# A nanobody against the helix and strand edge of a MIP18 family-like domain

A glycine sits partway along a helix of the target, a bacterial MIP18 family-like domain-containing protein. Having no side chain, it leaves the helix surface open beside a neighbouring strand, and the starting nanobody lays its CDR3 loop across both.

Target sequence: MLDERTIERVKREIYDALRSVDDPELGVNLVDLGLIYGIQLTPDGFVTIRMTLTTPGCPMHESLADGVGAALAHIPELMGGEIELVWEPRWTPERLTPEGRRLLGLA

Starting nanobody: QVQLQESGGGLVQPGGSLRLSCAASGFTVYDHVMSWVRQAPGEGREWVSSIRAGSGETYYADSVKGRFTIARDNVKNTLYLLMDSLKSDDTAVYYCARLAMDGLRFRLSWGQGTQVTVSS

Each chain is numbered sequentially, without an antibody numbering scheme. The structures and binding effects described here are computed, so treat them as plausible estimates that no experiment has checked.

## CDR3 between helix and strand

In the starting model, binder F106 rests against that glycine, G69, and against target V47, L72, G80 and G81. Binder L104, F106 and L108 form backbone hydrogen bonds with target I83, G81 and M79 respectively, much as neighbouring strands pair in a sheet.

The first variant, R105S/F106R, is predicted to destabilize the complex severely. It removes binder R105's salt bridge to target E82 and puts a charge where the phenyl ring meets a largely nonpolar surface. The nanobody can no longer be placed reliably, and either mutation could be responsible.

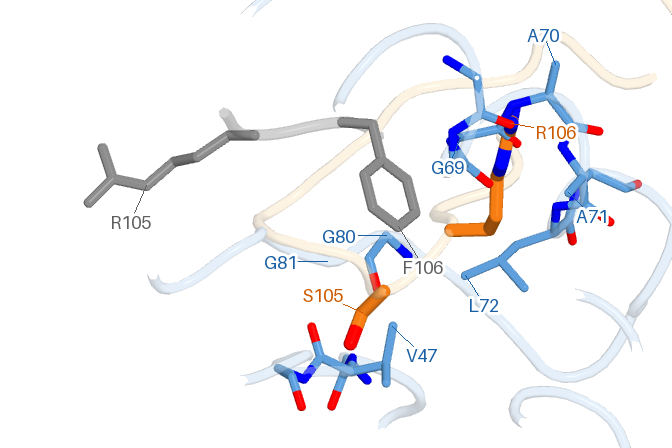
R105S/F106R laid onto the starting pose near target V47, G69 and L72, with old side chains gray, new ones orange and target residues blue. These views use one predicted model apiece and draw its polar contacts as dashes; a bond that most other predictions lack is treated as absent in the text.

F106T/R107L is also predicted to destabilize the complex greatly. Threonine is too short to cover the same surface as the ring, and the second mutation replaces the arginine that lies against target F46. No dependable binding geometry emerges, and the two effects cannot be separated.

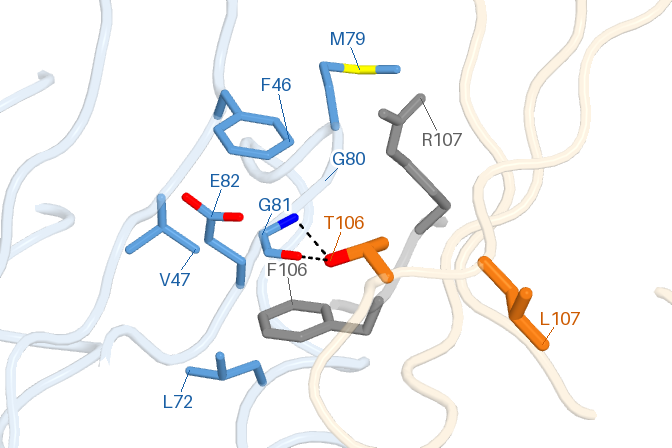
F106T/R107L beside target F46, V47 and L72.

With F106Q alone, the prediction is again a much less stable complex. The nanobody's position becomes uncertain even with both flanking arginines intact. A flexible, polar amide is probably a poor substitute for a ring against target V47 and L72.

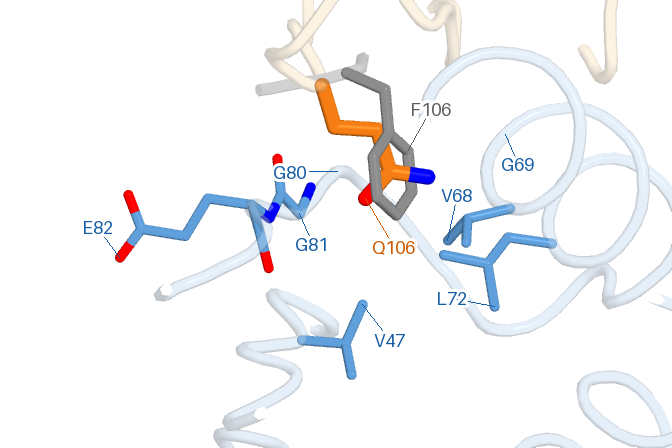
F106Q among target V47, G69, L72 and G81.

G103N leaves predicted stability essentially unchanged. The binder's glycine only grazes target A65, and asparagine makes no lasting contact, so there seems little to gain or lose. The starting sequence remains the best design so far.

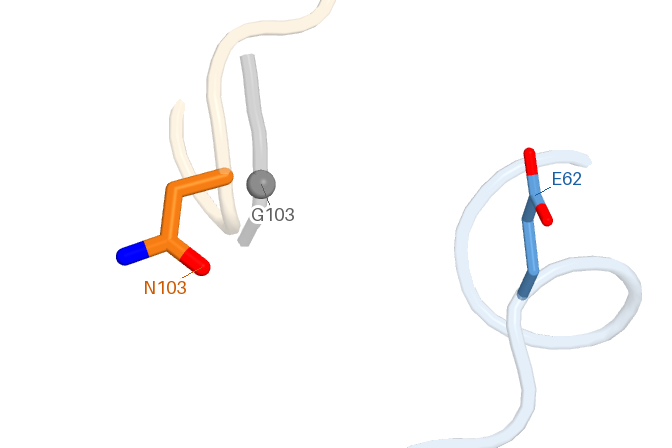
G103N with target E62.

A53V/F106Y is predicted to stabilize the complex and becomes the best design so far. Binder Y106 keeps the backbone bond to target G81, adds a hydrogen bond to the backbone of A65, and lies against V68, G69, L72, G81, E82 and I83. Elsewhere, binder H32 meets target D66, while binder V37 leaves target P76.

Tyrosine plausibly suits this site because it preserves the ring and offers a hydroxyl to the helix backbone. Binder position 53, in CDR2, has no persistent contact before or after, but the mutations arrive together, so this variant alone cannot assign credit.

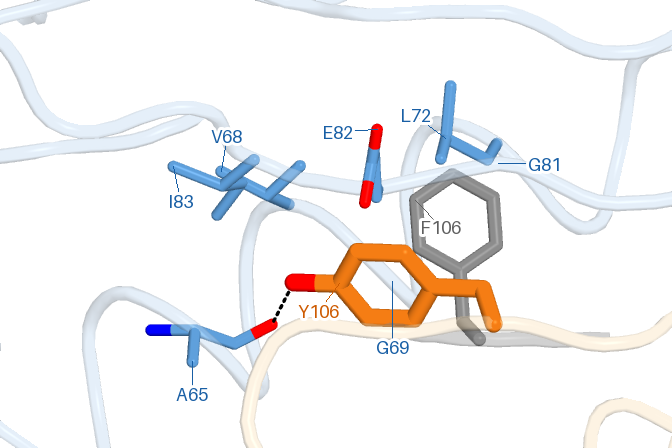
F106Y with target A65, G69, L72 and I83.

Adding L108M stabilizes the predicted complex further and is carried forward. The binder's leucine touches target A73, L78 and M79, whereas methionine touches only M79 and keeps the backbone bond to it. Binder V37 also regains target P76. An unbranched, flexible side chain may let the surfaces settle together more easily, though the contacts do not clearly explain the gain.

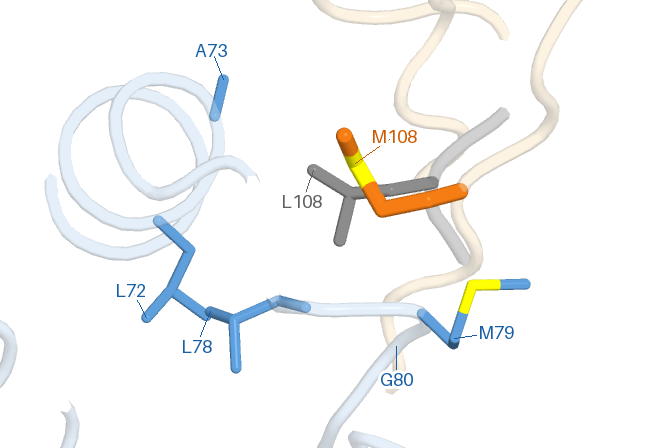
L108M near target A73, L78 and M79.

The reversal Y106F is predicted to destabilize the complex, so tyrosine stays. Phenylalanine retains the backbone bond to target G81 and returns to V47 and G80, but loses the A65 hydrogen bond and contacts including V68 and I83. Since only the hydroxyl differs, this comparison isolates its predicted benefit.

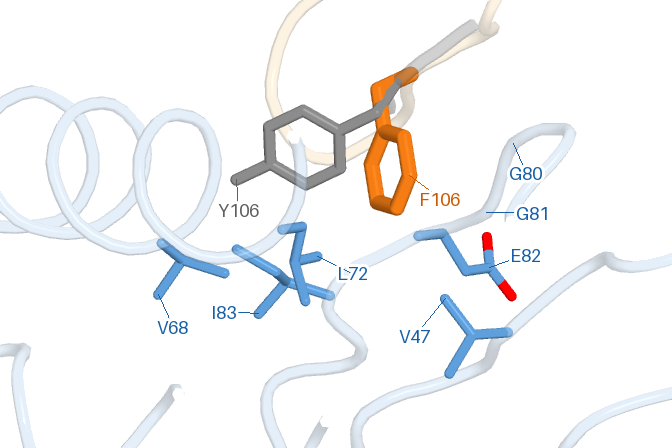
Y106F beside target V47, L72 and G81.

Y106K brings a large predicted destabilization. The tyrosine's contacts with helix and strand give way to no well-defined arrangement. Lysine can donate hydrogen bonds, but it lacks a flat face, and its charge is probably costly beside target V68 and L72.

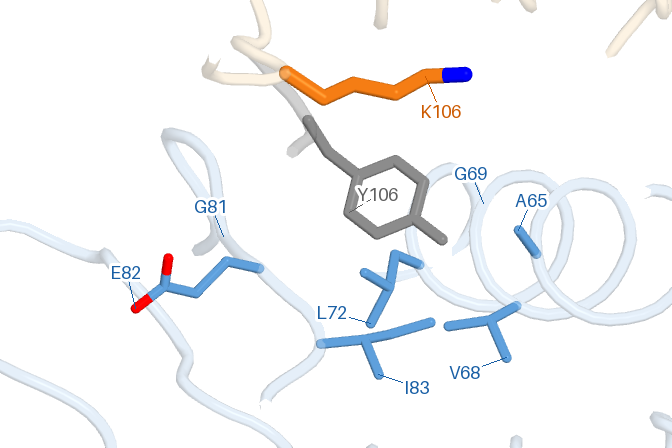
Y106K laid onto the earlier pose, with target A65, V68 and L72.

## The helix face and its borders

L99Y is predicted to destabilize the complex sharply. Binder L99 now lies against target G69, L72 and A73, and tyrosine keeps only A73. Binder H32 loses its hydrogen bond to the target D66 backbone and its contact with G69, while binder M101 also leaves D66. The larger ring may hold the neighbouring loops away from the helix.

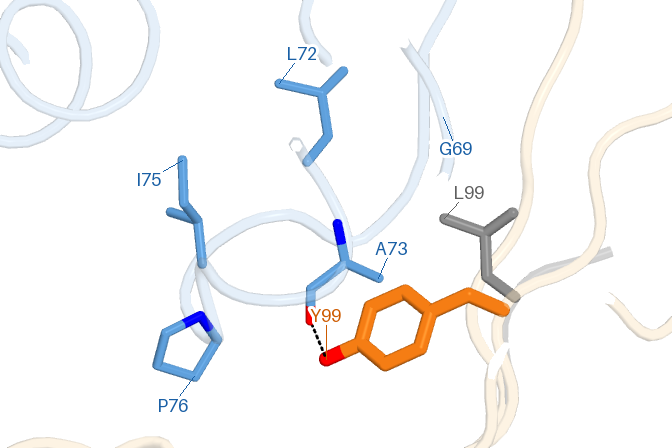
L99Y near target G69, L72 and A73.

For Y106N, the computed complex is far less stable, with no trustworthy placement of the nanobody. Asparagine is presumably too short to reach the target A65 backbone or fill the space beside L72. As with glutamine and lysine, hydrogen-bonding ability does not appear to make up for a missing ring.

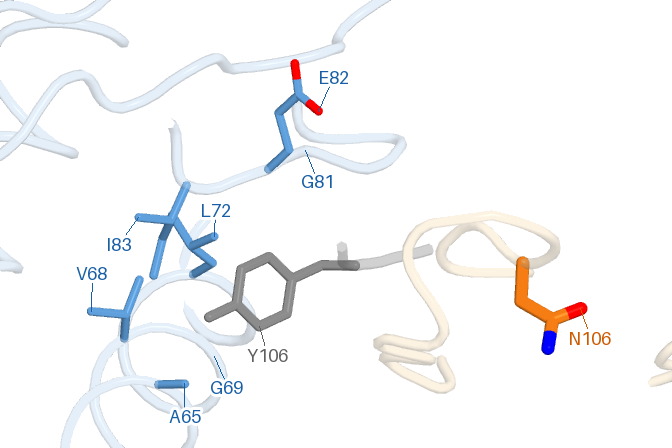
Y106N laid onto the earlier pose, with target A65, G69 and L72.

S35Y/M108L is predicted to destabilize the complex heavily. Binder S35 only brushes target A73, binder M108 pairs with target M79, and the variant's contacts cannot be reliably assigned. Earlier designs accommodate leucine at 108, so crowding by the new tyrosine is a likely contributor, though it is not tested alone.

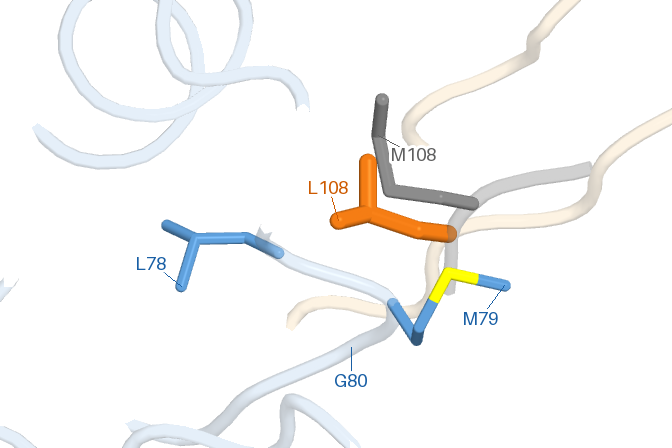
M108L beside target L78, M79 and G80.

V33T, in CDR1, is predicted to stabilize the complex and joins the best design so far. The side chain's contact shifts from target A73 to A70, and CDR2 engages the helix. Binder R52 hydrogen-bonds to the backbone of target S63 and touches A70, while binder V53 meets target D66. Binder H32 gives up target D66 and G69. Threonine resembles valine in size and shows no hydrogen bond of its own to the target, so the benefit may come from this rearrangement.

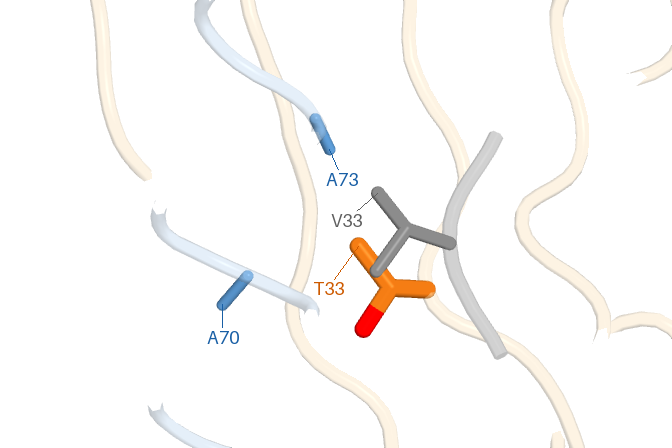
V33T with target A70 and A73.

## Along the length of CDR3

A strong destabilization is predicted for R105Y. Binder R105 forms a salt bridge with target E82, which a neutral tyrosine cannot reproduce, and the variant finds no convincing way to sit on the target. With Y106 untouched, this suggests that the charge pair matters in its own right.

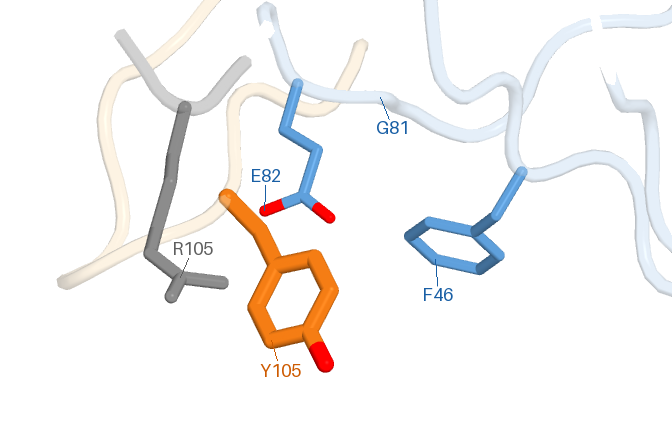
R105Y laid onto the earlier pose, with target F46, G81 and E82.

T33L/L99E is expected to destabilize the complex severely. Binder T33 and L99 face target A70 and G69, small residues that allow a close approach. Extra bulk at 33 or a poorly solvated charge at 99 could spoil that fit, but the modelled arrangement is too uncertain to say which.

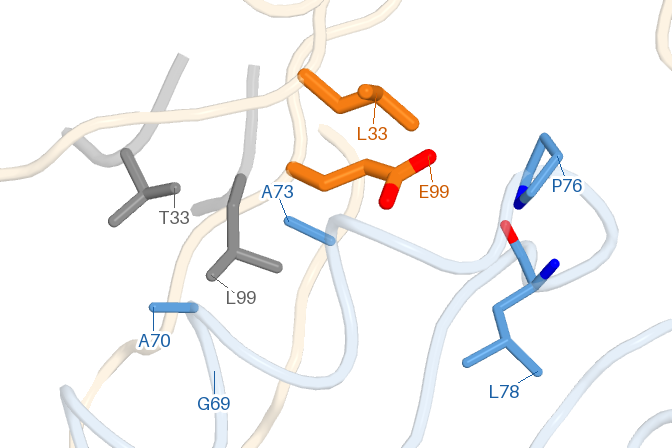
T33L/L99E near target G69, A70 and A73.

R107F makes no appreciable difference to predicted stability and is not kept. The binder's arginine rests on target F46, whereas phenylalanine merely skims M79 and G80. Binder M101 also loses target D66. Position 107 thus looks less dependent on arginine than position 105.

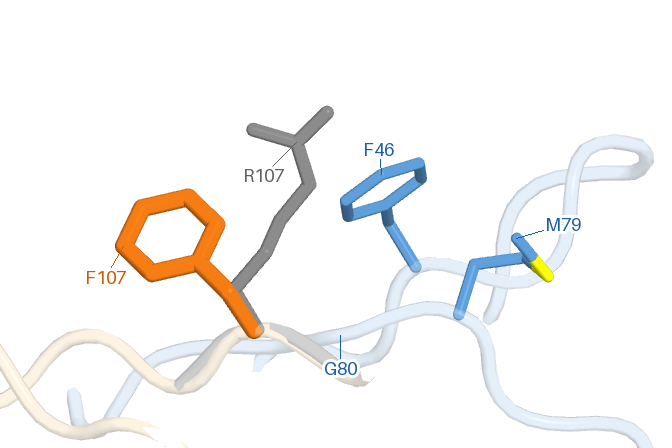
R107F with target F46, M79 and G80.

L99P/Y106F is predicted to leave the complex much less stable. Proline touches target A73 in place of G69, and phenylalanine drops the bond to target A65. Binder R52 loses target S63, and binder V53 and M101 lose target D66, although M101 gains G69. Y106F alone costs less in an earlier design, suggesting that proline's constrained backbone adds to the damage.

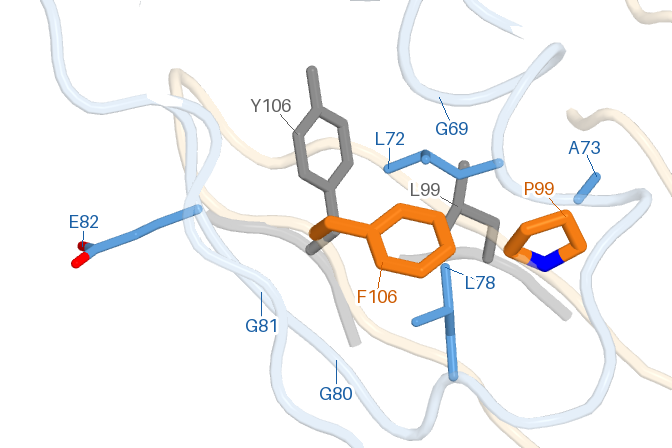
L99P/Y106F among target G69, L72, A73 and G81.

L99R/L104F likewise greatly destabilizes the predicted complex, leaving its geometry unresolved. Binder L104 normally nestles against target M60, I83 and L85, where a rigid ring may fit poorly. Arginine at 99 would bring length and charge to the close contact with target G69. Either mutation could explain the result.

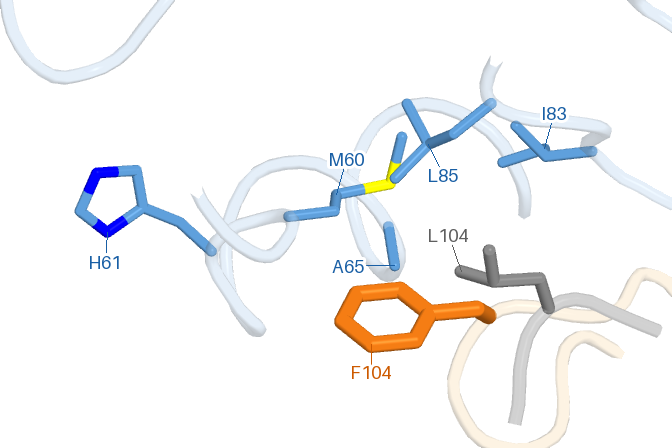
L104F beside target M60, I83 and L85.

## CDR2 beside the helix

S50Q is predicted to destabilize the complex strongly. Binder S50 scarcely reaches target A73 and H74, while glutamine touches A70 and H74 and hydrogen-bonds to both, reaching A70 through its backbone. Binder W110 also gains target P76. However, binder R52 loses its bond to target S63, V53 leaves target D66, and R105 loses its salt bridge to target E82. The new local bonds apparently come at the expense of the wider fit.

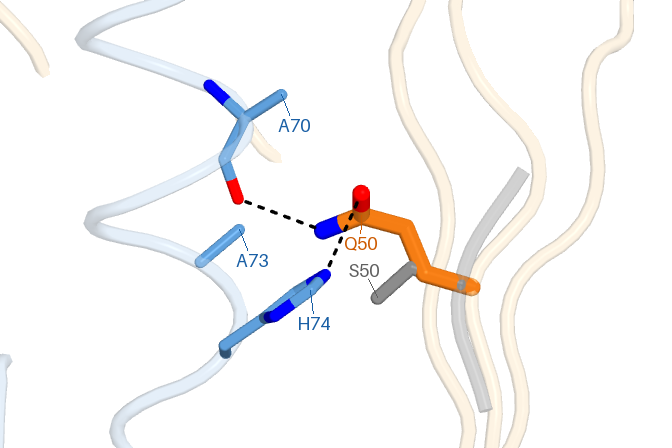
S50Q with target A70, A73 and H74.

## The whole interface

The best design overall carries V33T/A53V/F106Y/L108M and is predicted to form a far more stable complex than the starting nanobody.

Final sequence: QVQLQESGGGLVQPGGSLRLSCAASGFTVYDHTMSWVRQAPGEGREWVSSIRVGSGETYYADSVKGRFTIARDNVKNTLYLLMDSLKSDDTAVYYCARLAMDGLRYRMSWGQGTQVTVSS

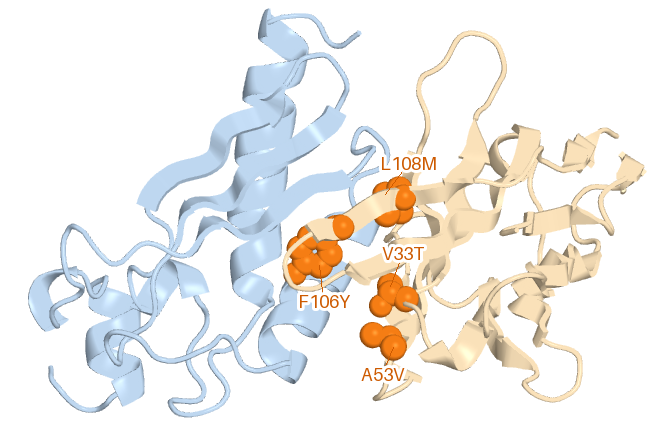
The final complex, with the target pale blue, the binder pale orange and the side chains changed by V33T/A53V/F106Y/L108M as orange spheres.

The predictions favor a CDR3 whose backbone at 104, 106 and 108 pairs with target I83, G81 and M79. Binder position 106 needs an aromatic ring, preferably tyrosine, which also reaches the target A65 backbone. Around it, they favor arginine at 105 opposite target E82, methionine over leucine at 108, and leucine at 99 against target G69. Leucine at 104 covers a nonpolar patch, though it is never varied alone.

Along the helix, threonine is favored at binder position 33, with R52 and V53 engaged nearby. Binder W47 and Y59 meet target H74, and binder R45 meets target P76, but their preferences are untested. Binder positions 103 and 107 show some tolerance.

The predictions argue against nonaromatic residues at 106, losing the charge at 105, and larger side chains at 99, 50 and probably 35. They also caution against any new hydrogen bond that costs established contacts elsewhere.